# Editing a minibinder against an Allisonella ribosome-associated protein

The target is a ribosome-associated protein from Allisonella, or possibly one domain of it.

Target sequence: MKQWTIRGEYIQLDQLLKKYDVISSGGQIGSYLAENEVTLNGTPVHEKRKKIRPGDTLRLSGEDIQILGED

Starting binder sequence: QEVIEPDPDEPIDPRIDAALDYVDDRTEALLNNNEIQPGGTVQVDYTDGNNTYTADVEVSPGFDEDEYRLRVSITVGGVILIFDLPLVVPPQ

Co-folded model of the target and the binder:
Amino acid sequence: MKQWTIRGEYIQLDQLLKKYDVISSGGQIGSYLAENEVTLNGTPVHEKRKKIRPGDTLRLSGEDIQILGED
Amino acid sequence: QEVIEPDPDEPIDPRIDAALDYVDDRTEALLNNNEIQPGGTVQVDYTDGNNTYTADVEVSPGFDEDEYRLRVSITVGGVILIFDLPLVVPPQ
């Protein structure tokens, strides 16, 4: 399972995908969500700015990613 | 003067949503071009062809060198909408 790290209490989905180069700019998040299935802890996500926290499992188009905290 | 702090995790007016997308892109461009610095403010105008939304953007440092916090204020119909948003600016 791939692992991504975040600092602080949370990151927003659009910024997380930008951080890990899934999208090139924040404005691309709408197109990405329209074309790709995203789940957070098994629940579908449609919100561009969904809060993602350490311990969450994110699934992007069939690939599971474990979200870890980094102090 | 009424001030509302919508939860960005919840559905919002599509026109305001689009304005926030533009603020993200524009603020990142300004930071990359050294036109603004953390601790600074900037005014960003977004238009959908019918309306112009003026956003006042306060930029603060985030947890990492390439991360920031934005306090975005948009006035609509006498109401001030305030958003507290993270911004990631990937290295060039």

Every structure and every effect on binding described here is computed rather than measured.

1. Editing the starting binder with Phe63 to Pro and Pro86 to Ser is expected to help. Position 86 lies on a binder strand, where proline has no backbone NH to offer. Serine does, and a backbone hydrogen bond forms with the target's Gln12, a plausible source of the gain. In the binder's loop, Pro63 rests against the target's Arg7 and Gly8 as phenylalanine did. This variant becomes the parent sequence.

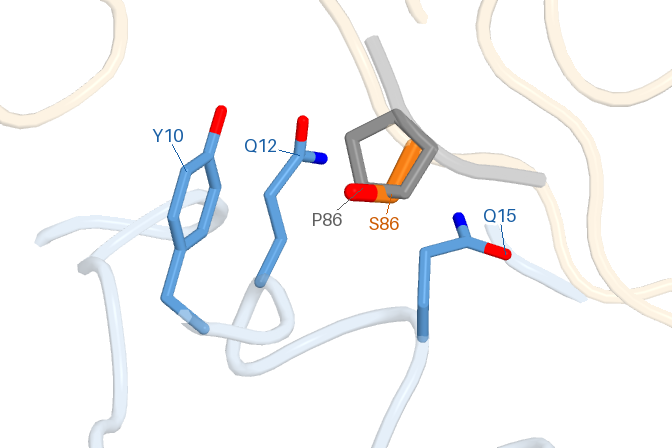
Pro86 to Ser near the target's Tyr10, Gln12 and Gln15, with the old side chain gray, the new one orange and target residues blue. The close-ups each come from a single predicted structure, whose polar contacts are dashed; the text follows the consensus of the predictions, so the two can differ.

2. With Pro8 to Glu, Pro63 to Glu, Val89 to Pro and Pro90 to Ile, the binder is predicted to bind much worse. Glu8 trades contact with the target's Arg49 for a salt bridge to Lys51, and the other edited loop positions lose no contacts. The binder's Asp9 now sits near the target's like-charged Glu47, but the contacts hardly explain so large a drop.

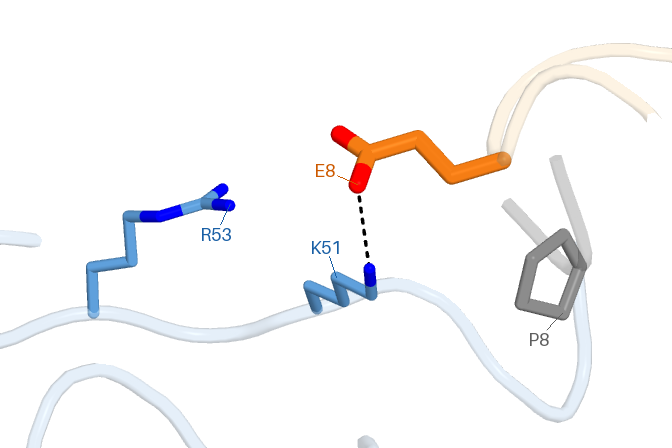
Pro8 to Glu near the target's Lys51 and Arg53, with the old binder laid onto the new pose.

3. The variant with Asp24 to Gln, Asp25 to His, Asp64 to Glu and Ser86 to Gln is superior by the score. Gln86 keeps the backbone bond, while its longer side chain lies along the target's Tyr10, Ile11 and Gln12 and hydrogen-bonds to the backbone of Tyr10 and Gln12. On the binder's helix, Gln24 removes a negative charge near the target's Asp14 and bonds to Arg49 in place of Gln15 and Lys18. Glu64 keeps a salt bridge to the target's Lys19 but not Arg7, and His25 has no steady partner. All four edits carry forward.

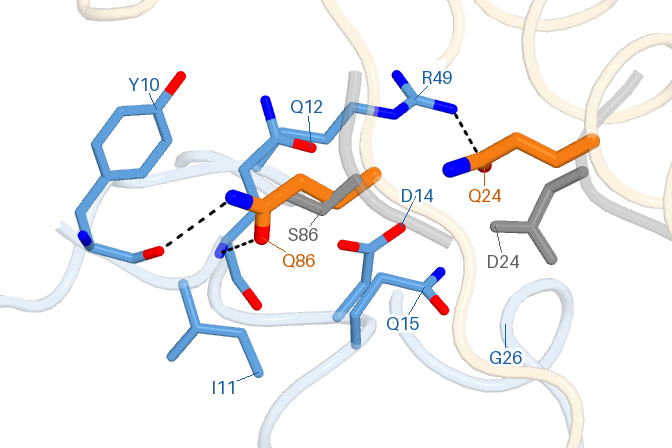
Ser86 to Gln and Asp24 to Gln, with the target's Tyr10, Ile11, Gln12, Asp14 and Arg49.

4. Together, Gln24 to Arg, Leu85 to Phe and Val88 to Ile are expected to hurt badly. Arg24 pairs with the target's Asp14 but also approaches the positive Arg49, which Phe85 touches as leucine did. Ile88 retains its backbone bonds to the target's Gln15 and Lys18, yet Lys19 loses both its contact with this position and its salt bridge to the binder's Glu67. Repulsion and crowding could both contribute.

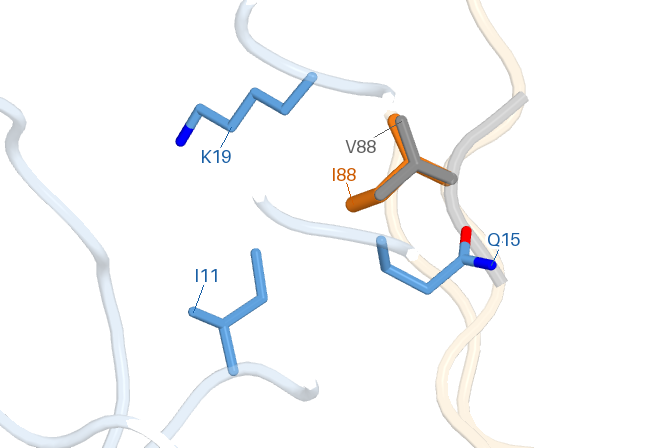
Val88 to Ile beside the target's Ile11, Gln15 and Lys19.

5. Asp17 to Gly, Glu28 to Tyr and Val88 to Ile give a variant that is inferior by the score. The binder's helix gives up salt bridges from Asp17 to the target's Lys48 and Arg49, and from Glu28 to Lys18. Glycine also tends to destabilize helices. With Ile88, the bridge from the binder's Glu67 to the target's Lys19 disappears again, so this positively charged surface has lost several acidic partners.

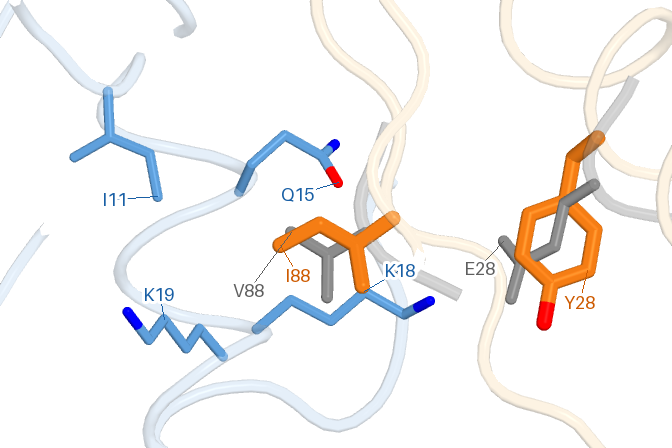
Val88 to Ile and Glu28 to Tyr, with the target's Gln15, Lys18 and Lys19.

6. Pro8 to Glu, Arg26 to Lys and Glu64 to Ser leave predicted binding about the same. Glu8 gains a salt bridge to the target's Lys51, while Ser64 loses the one to Lys19 and only grazes Arg7. These changes may cancel out. The binder's position 26 has no steady contact either way, and the parent sequence stays.

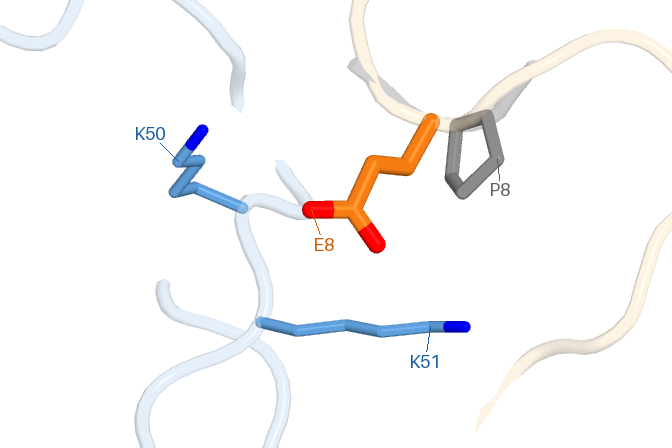
Pro8 to Glu beside the target's Lys50 and Lys51.

7. A binder carrying Glu64 to Thr, Gln86 to Asp and Pro90 to Val is predicted to bind worse. Asp86 still bonds to the target's Gln12 but no longer contacts Tyr10 or Ile11, probably because it is shorter. Neutral Thr64 cannot form the salt bridge to the target's Lys19, while Val90 sits against Lys18 as proline did.

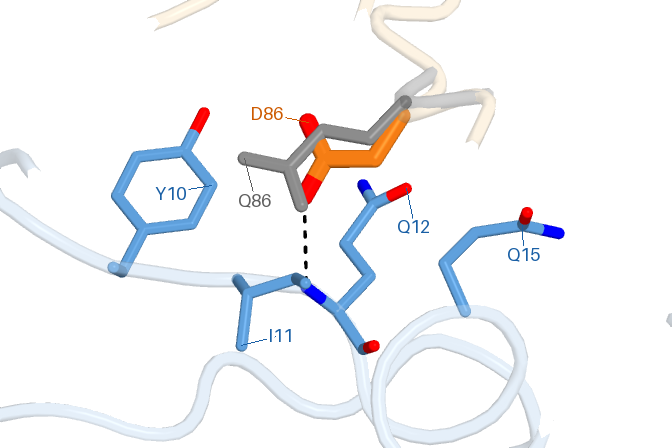
Gln86 to Asp among the target's Tyr10, Ile11, Gln12 and Gln15.

8. Combining Pro8 to Ala, Leu85 to Trp and Val88 to Ile is expected to hurt greatly. Ala8 remains marginal to the interface, and the two larger strand residues keep the same partners. The losses lie elsewhere: the binder's Asp17 and Glu64 lose salt bridges to the target's Arg49 and Lys19, respectively. Those target residues touch Trp85 and Ile88, suggesting that the extra bulk displaces them.

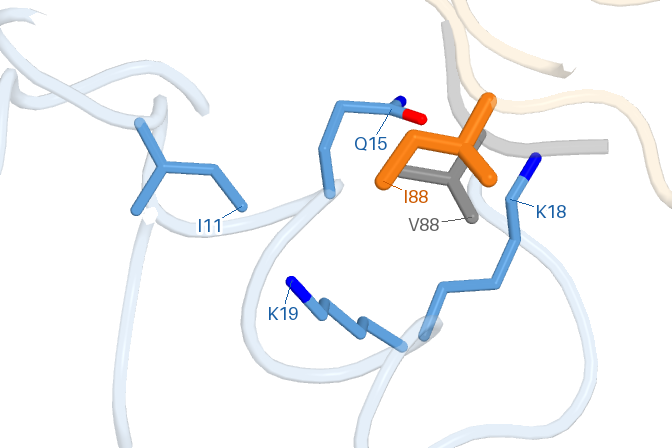
Val88 to Ile next to the target's Gln15, Lys18 and Lys19.

9. By the score, Asp21 to Phe with Glu28 to Lys is far inferior. The Phe21 ring spreads over the target's Gly26, Gly27 and Ile29 but sacrifices salt bridges to Lys48 and Arg49. Lys28 turns an attraction to the target's Lys18 into a repulsion. Because the edits come together, the ring's own effect is unknown.

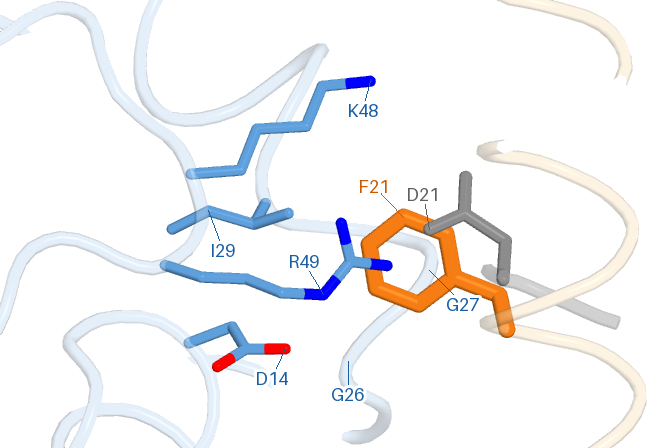
Asp21 to Phe by the target's Gly26, Gly27, Ile29, Lys48 and Arg49.

10. With Asp21 to Tyr, Gln24 to Asp and His25 to Asp, the binder is predicted to bind better. Tyr21 covers the target's Gly26, Gly27, Ile29 and Arg49, and hydrogen-bonds to Asp14, which a phenylalanine side chain cannot do. Glycines leave room for a flat ring, and this fit may outweigh the lost salt bridges. The other edits restore starting residues, with Asp24 again near the target's like-charged Asp14 and Asp25 just brushing Ser25. This is the new parent sequence.

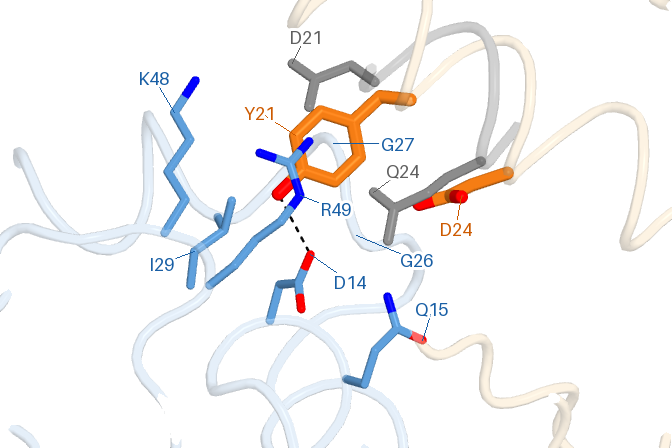
Asp21 to Tyr and Gln24 to Asp, with the target's Asp14, Gly26, Gly27, Ile29 and Arg49.

11. Ile12 to Trp, Asp17 to Tyr, Pro63 to Glu and Glu64 to Gln are expected to hurt. Neither new aromatic residue finds a steady partner, and Tyr17 forfeits the salt bridges to the target's Lys48 and Arg49. Gln64 drops the bridge to the target's Lys19, while Glu63 only adds contact with Gly8. Lost charge pairing is a likely cause.

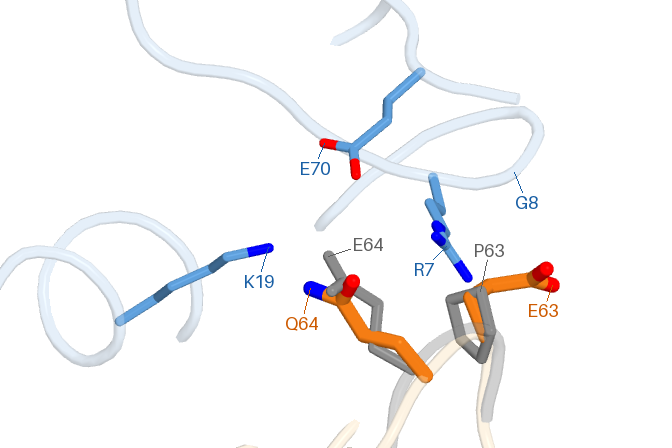
Glu64 to Gln and Pro63 to Glu near the target's Arg7, Gly8 and Lys19.

12. The combination of Tyr21 to Asp, Leu85 to Asp and Gln86 to Leu is predicted to bind far worse. Both aspartates form salt bridges to the target's Arg49, and Asp21 also reaches Lys48. However, the ring over the target's glycines is gone, Asp21 lies near the negative Asp14, and Leu86 cannot make glutamine's side-chain hydrogen bonds. Extra salt bridges apparently do not replace these close fits.

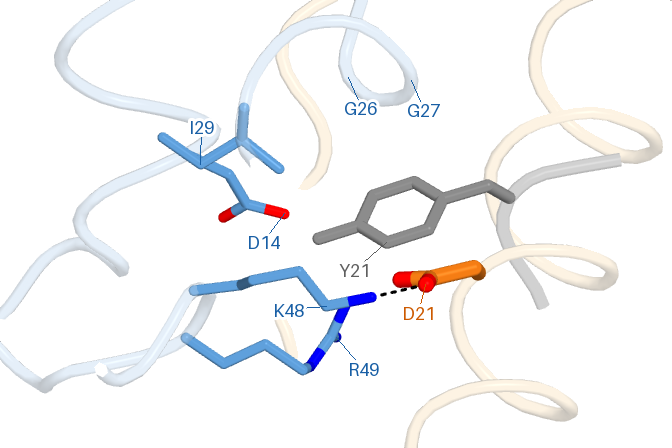
Tyr21 to Asp with the target's Asp14, Gly26, Gly27, Lys48 and Arg49.

13. Ile12 to Gln plus Pro63 to Ala proves far inferior by the score. The complex cannot be modelled with confidence, so the new contacts are unknown. In the parent sequence, Ile12 only skims the target's Arg49 and Pro63 leans on Arg7, which explains little. These residues might help shape the binder's own loops.

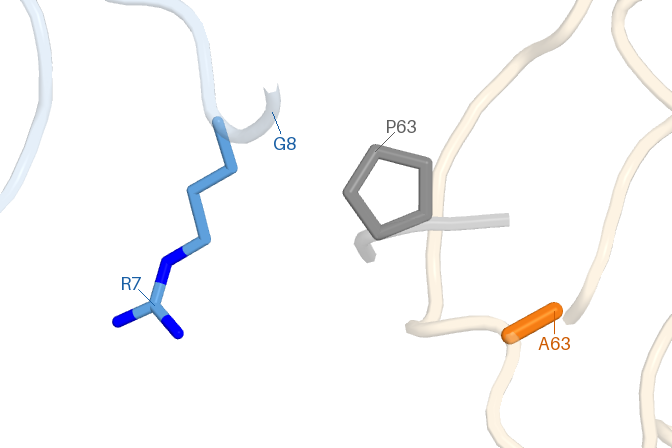
Pro63 to Ala near the target's Arg7 and Gly8, with the variant laid onto the earlier design's pose.

14. Predicted binding is worse with Ile12 to Val, Tyr21 to Ala, Asp25 to Tyr and Pro90 to Val. Alanine leaves the target's Gly26, Gly27 and Ile29 uncovered and loses the bond to Asp14, the most evident cost. Tyr25, a helical turn away, finds no steady contact, nor does Val12. Val90 stays against the target's Lys18.

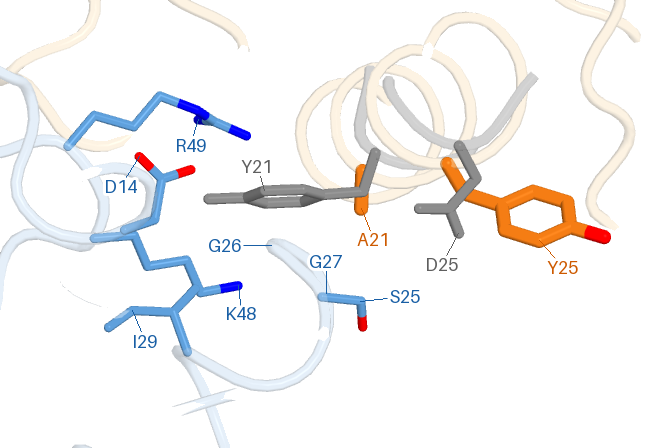
Tyr21 to Ala and Asp25 to Tyr by the target's Asp14, Ser25, Gly26, Gly27 and Ile29.

15. Making both Glu64 to Leu and Val88 to Leu is expected to hurt considerably. Leu64 still touches the target's Arg7, and Leu88 keeps valine's contacts. But the target's Lys19 loses its salt bridges to both position 64 and the binder's Glu67. Leaving that charge unpaired beside hydrophobic side chains is probably costly.

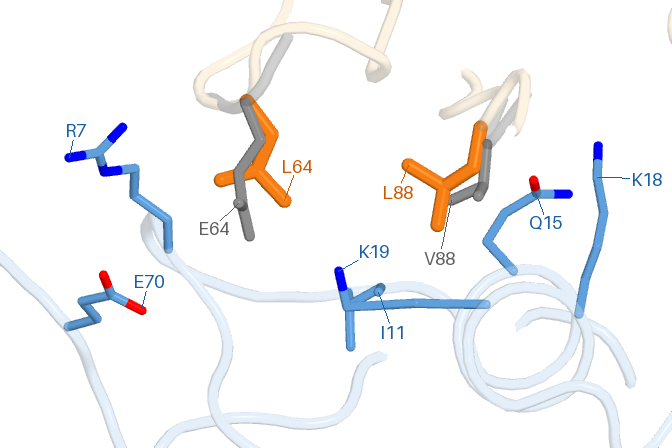
Val88 to Leu and Glu64 to Leu, with the target's Arg7, Gln15, Lys18 and Lys19.

16. A variant with Asp17 to Arg, Glu64 to Leu, Glu67 to Leu and Gln86 to Asn is predicted to bind much worse. No reliable arrangement of the two proteins emerges. Judging from the parent sequence, the edits put a positive charge by the target's Lys48 and Arg49, remove both acidic partners of Lys19, and shorten the side chain that reaches Tyr10.

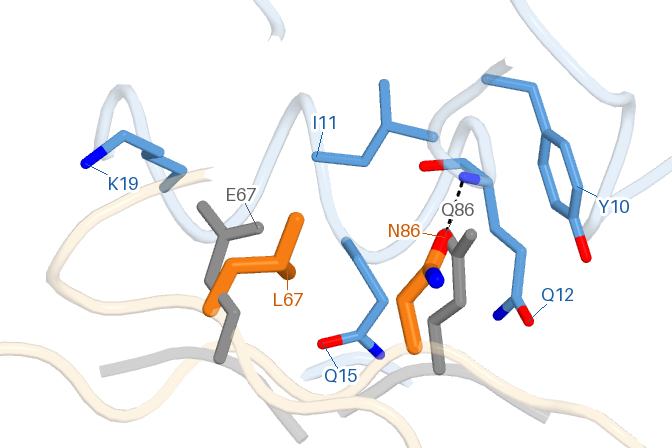
Gln86 to Asn and Glu67 to Leu near the target's Tyr10, Gln12 and Lys19.

17. Asp9 to Val, Glu64 to Asp and Val88 to Thr yield a variant inferior by the score. Val9 escapes the target's like-charged Glu47 but loses contact with Lys50, and the binder's nearby Asp7 loses its salt bridge to Lys51. Asp64 keeps glutamate's partners, and Thr88 even adds a hydrogen bond to the backbone of the target's Gln15. These mixed changes do not clearly explain the result.

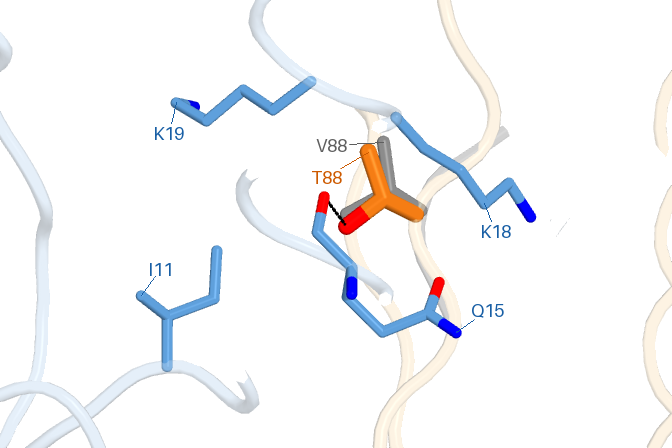
Val88 to Thr beside the target's Gln15, Lys18 and Lys19.

The best design is variant 10, which has a confidently modelled interface and is predicted to bind far better than the start. Its net edits are Asp21 to Tyr, Phe63 to Pro, Asp64 to Glu and Pro86 to Gln.

Final binder sequence: QEVIEPDPDEPIDPRIDAALYYVDDRTEALLNNNEIQPGGTVQVDYTDGNNTYTADVEVSPGPEEDEYRLRVSITVGGVILIFDLQLVVPPQ

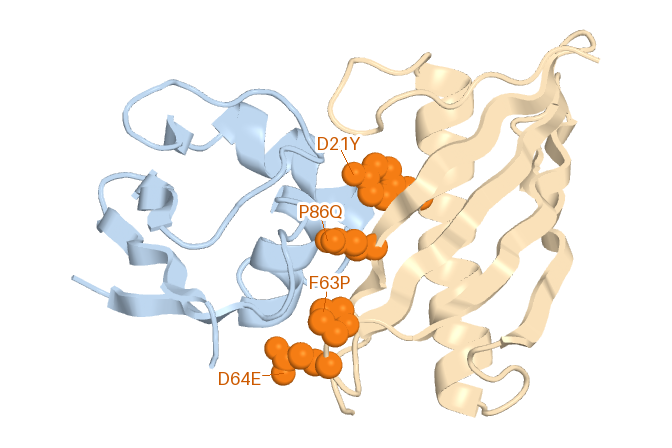
The whole final complex, with the target pale blue, the binder pale orange and side chains that differ from the start as orange spheres.

No edit was tested alone, so what this target wants is inferred from patterns. The predictions favor two close fits. Binder position 21 suits tyrosine, whose ring covers the target's Gly26, Gly27 and Ile29 while bonding to Asp14. Position 86 suits glutamine, which is long and polar enough to follow the target's Tyr10 to Gln12 and bond to that backbone.

Around these, the predictions favor acidic binder residues facing the target's positive charges: Asp17 for Lys48 and Arg49, Glu28 for Lys18, and Glu64 and Glu67 for Lys19. Binder position 88, whose backbone bonds to the target's Gln15 and Lys18, does best as valine. Every variant with a larger residue there lost a salt bridge to Lys19.

The predictions argue against aromatic bulk at binder position 85, positive charges facing the target's lysines and arginines, and stripping Lys19 of both acidic partners. They also favor leaving the binder's Ile12 and Pro63 in place, although their contacts do not show why.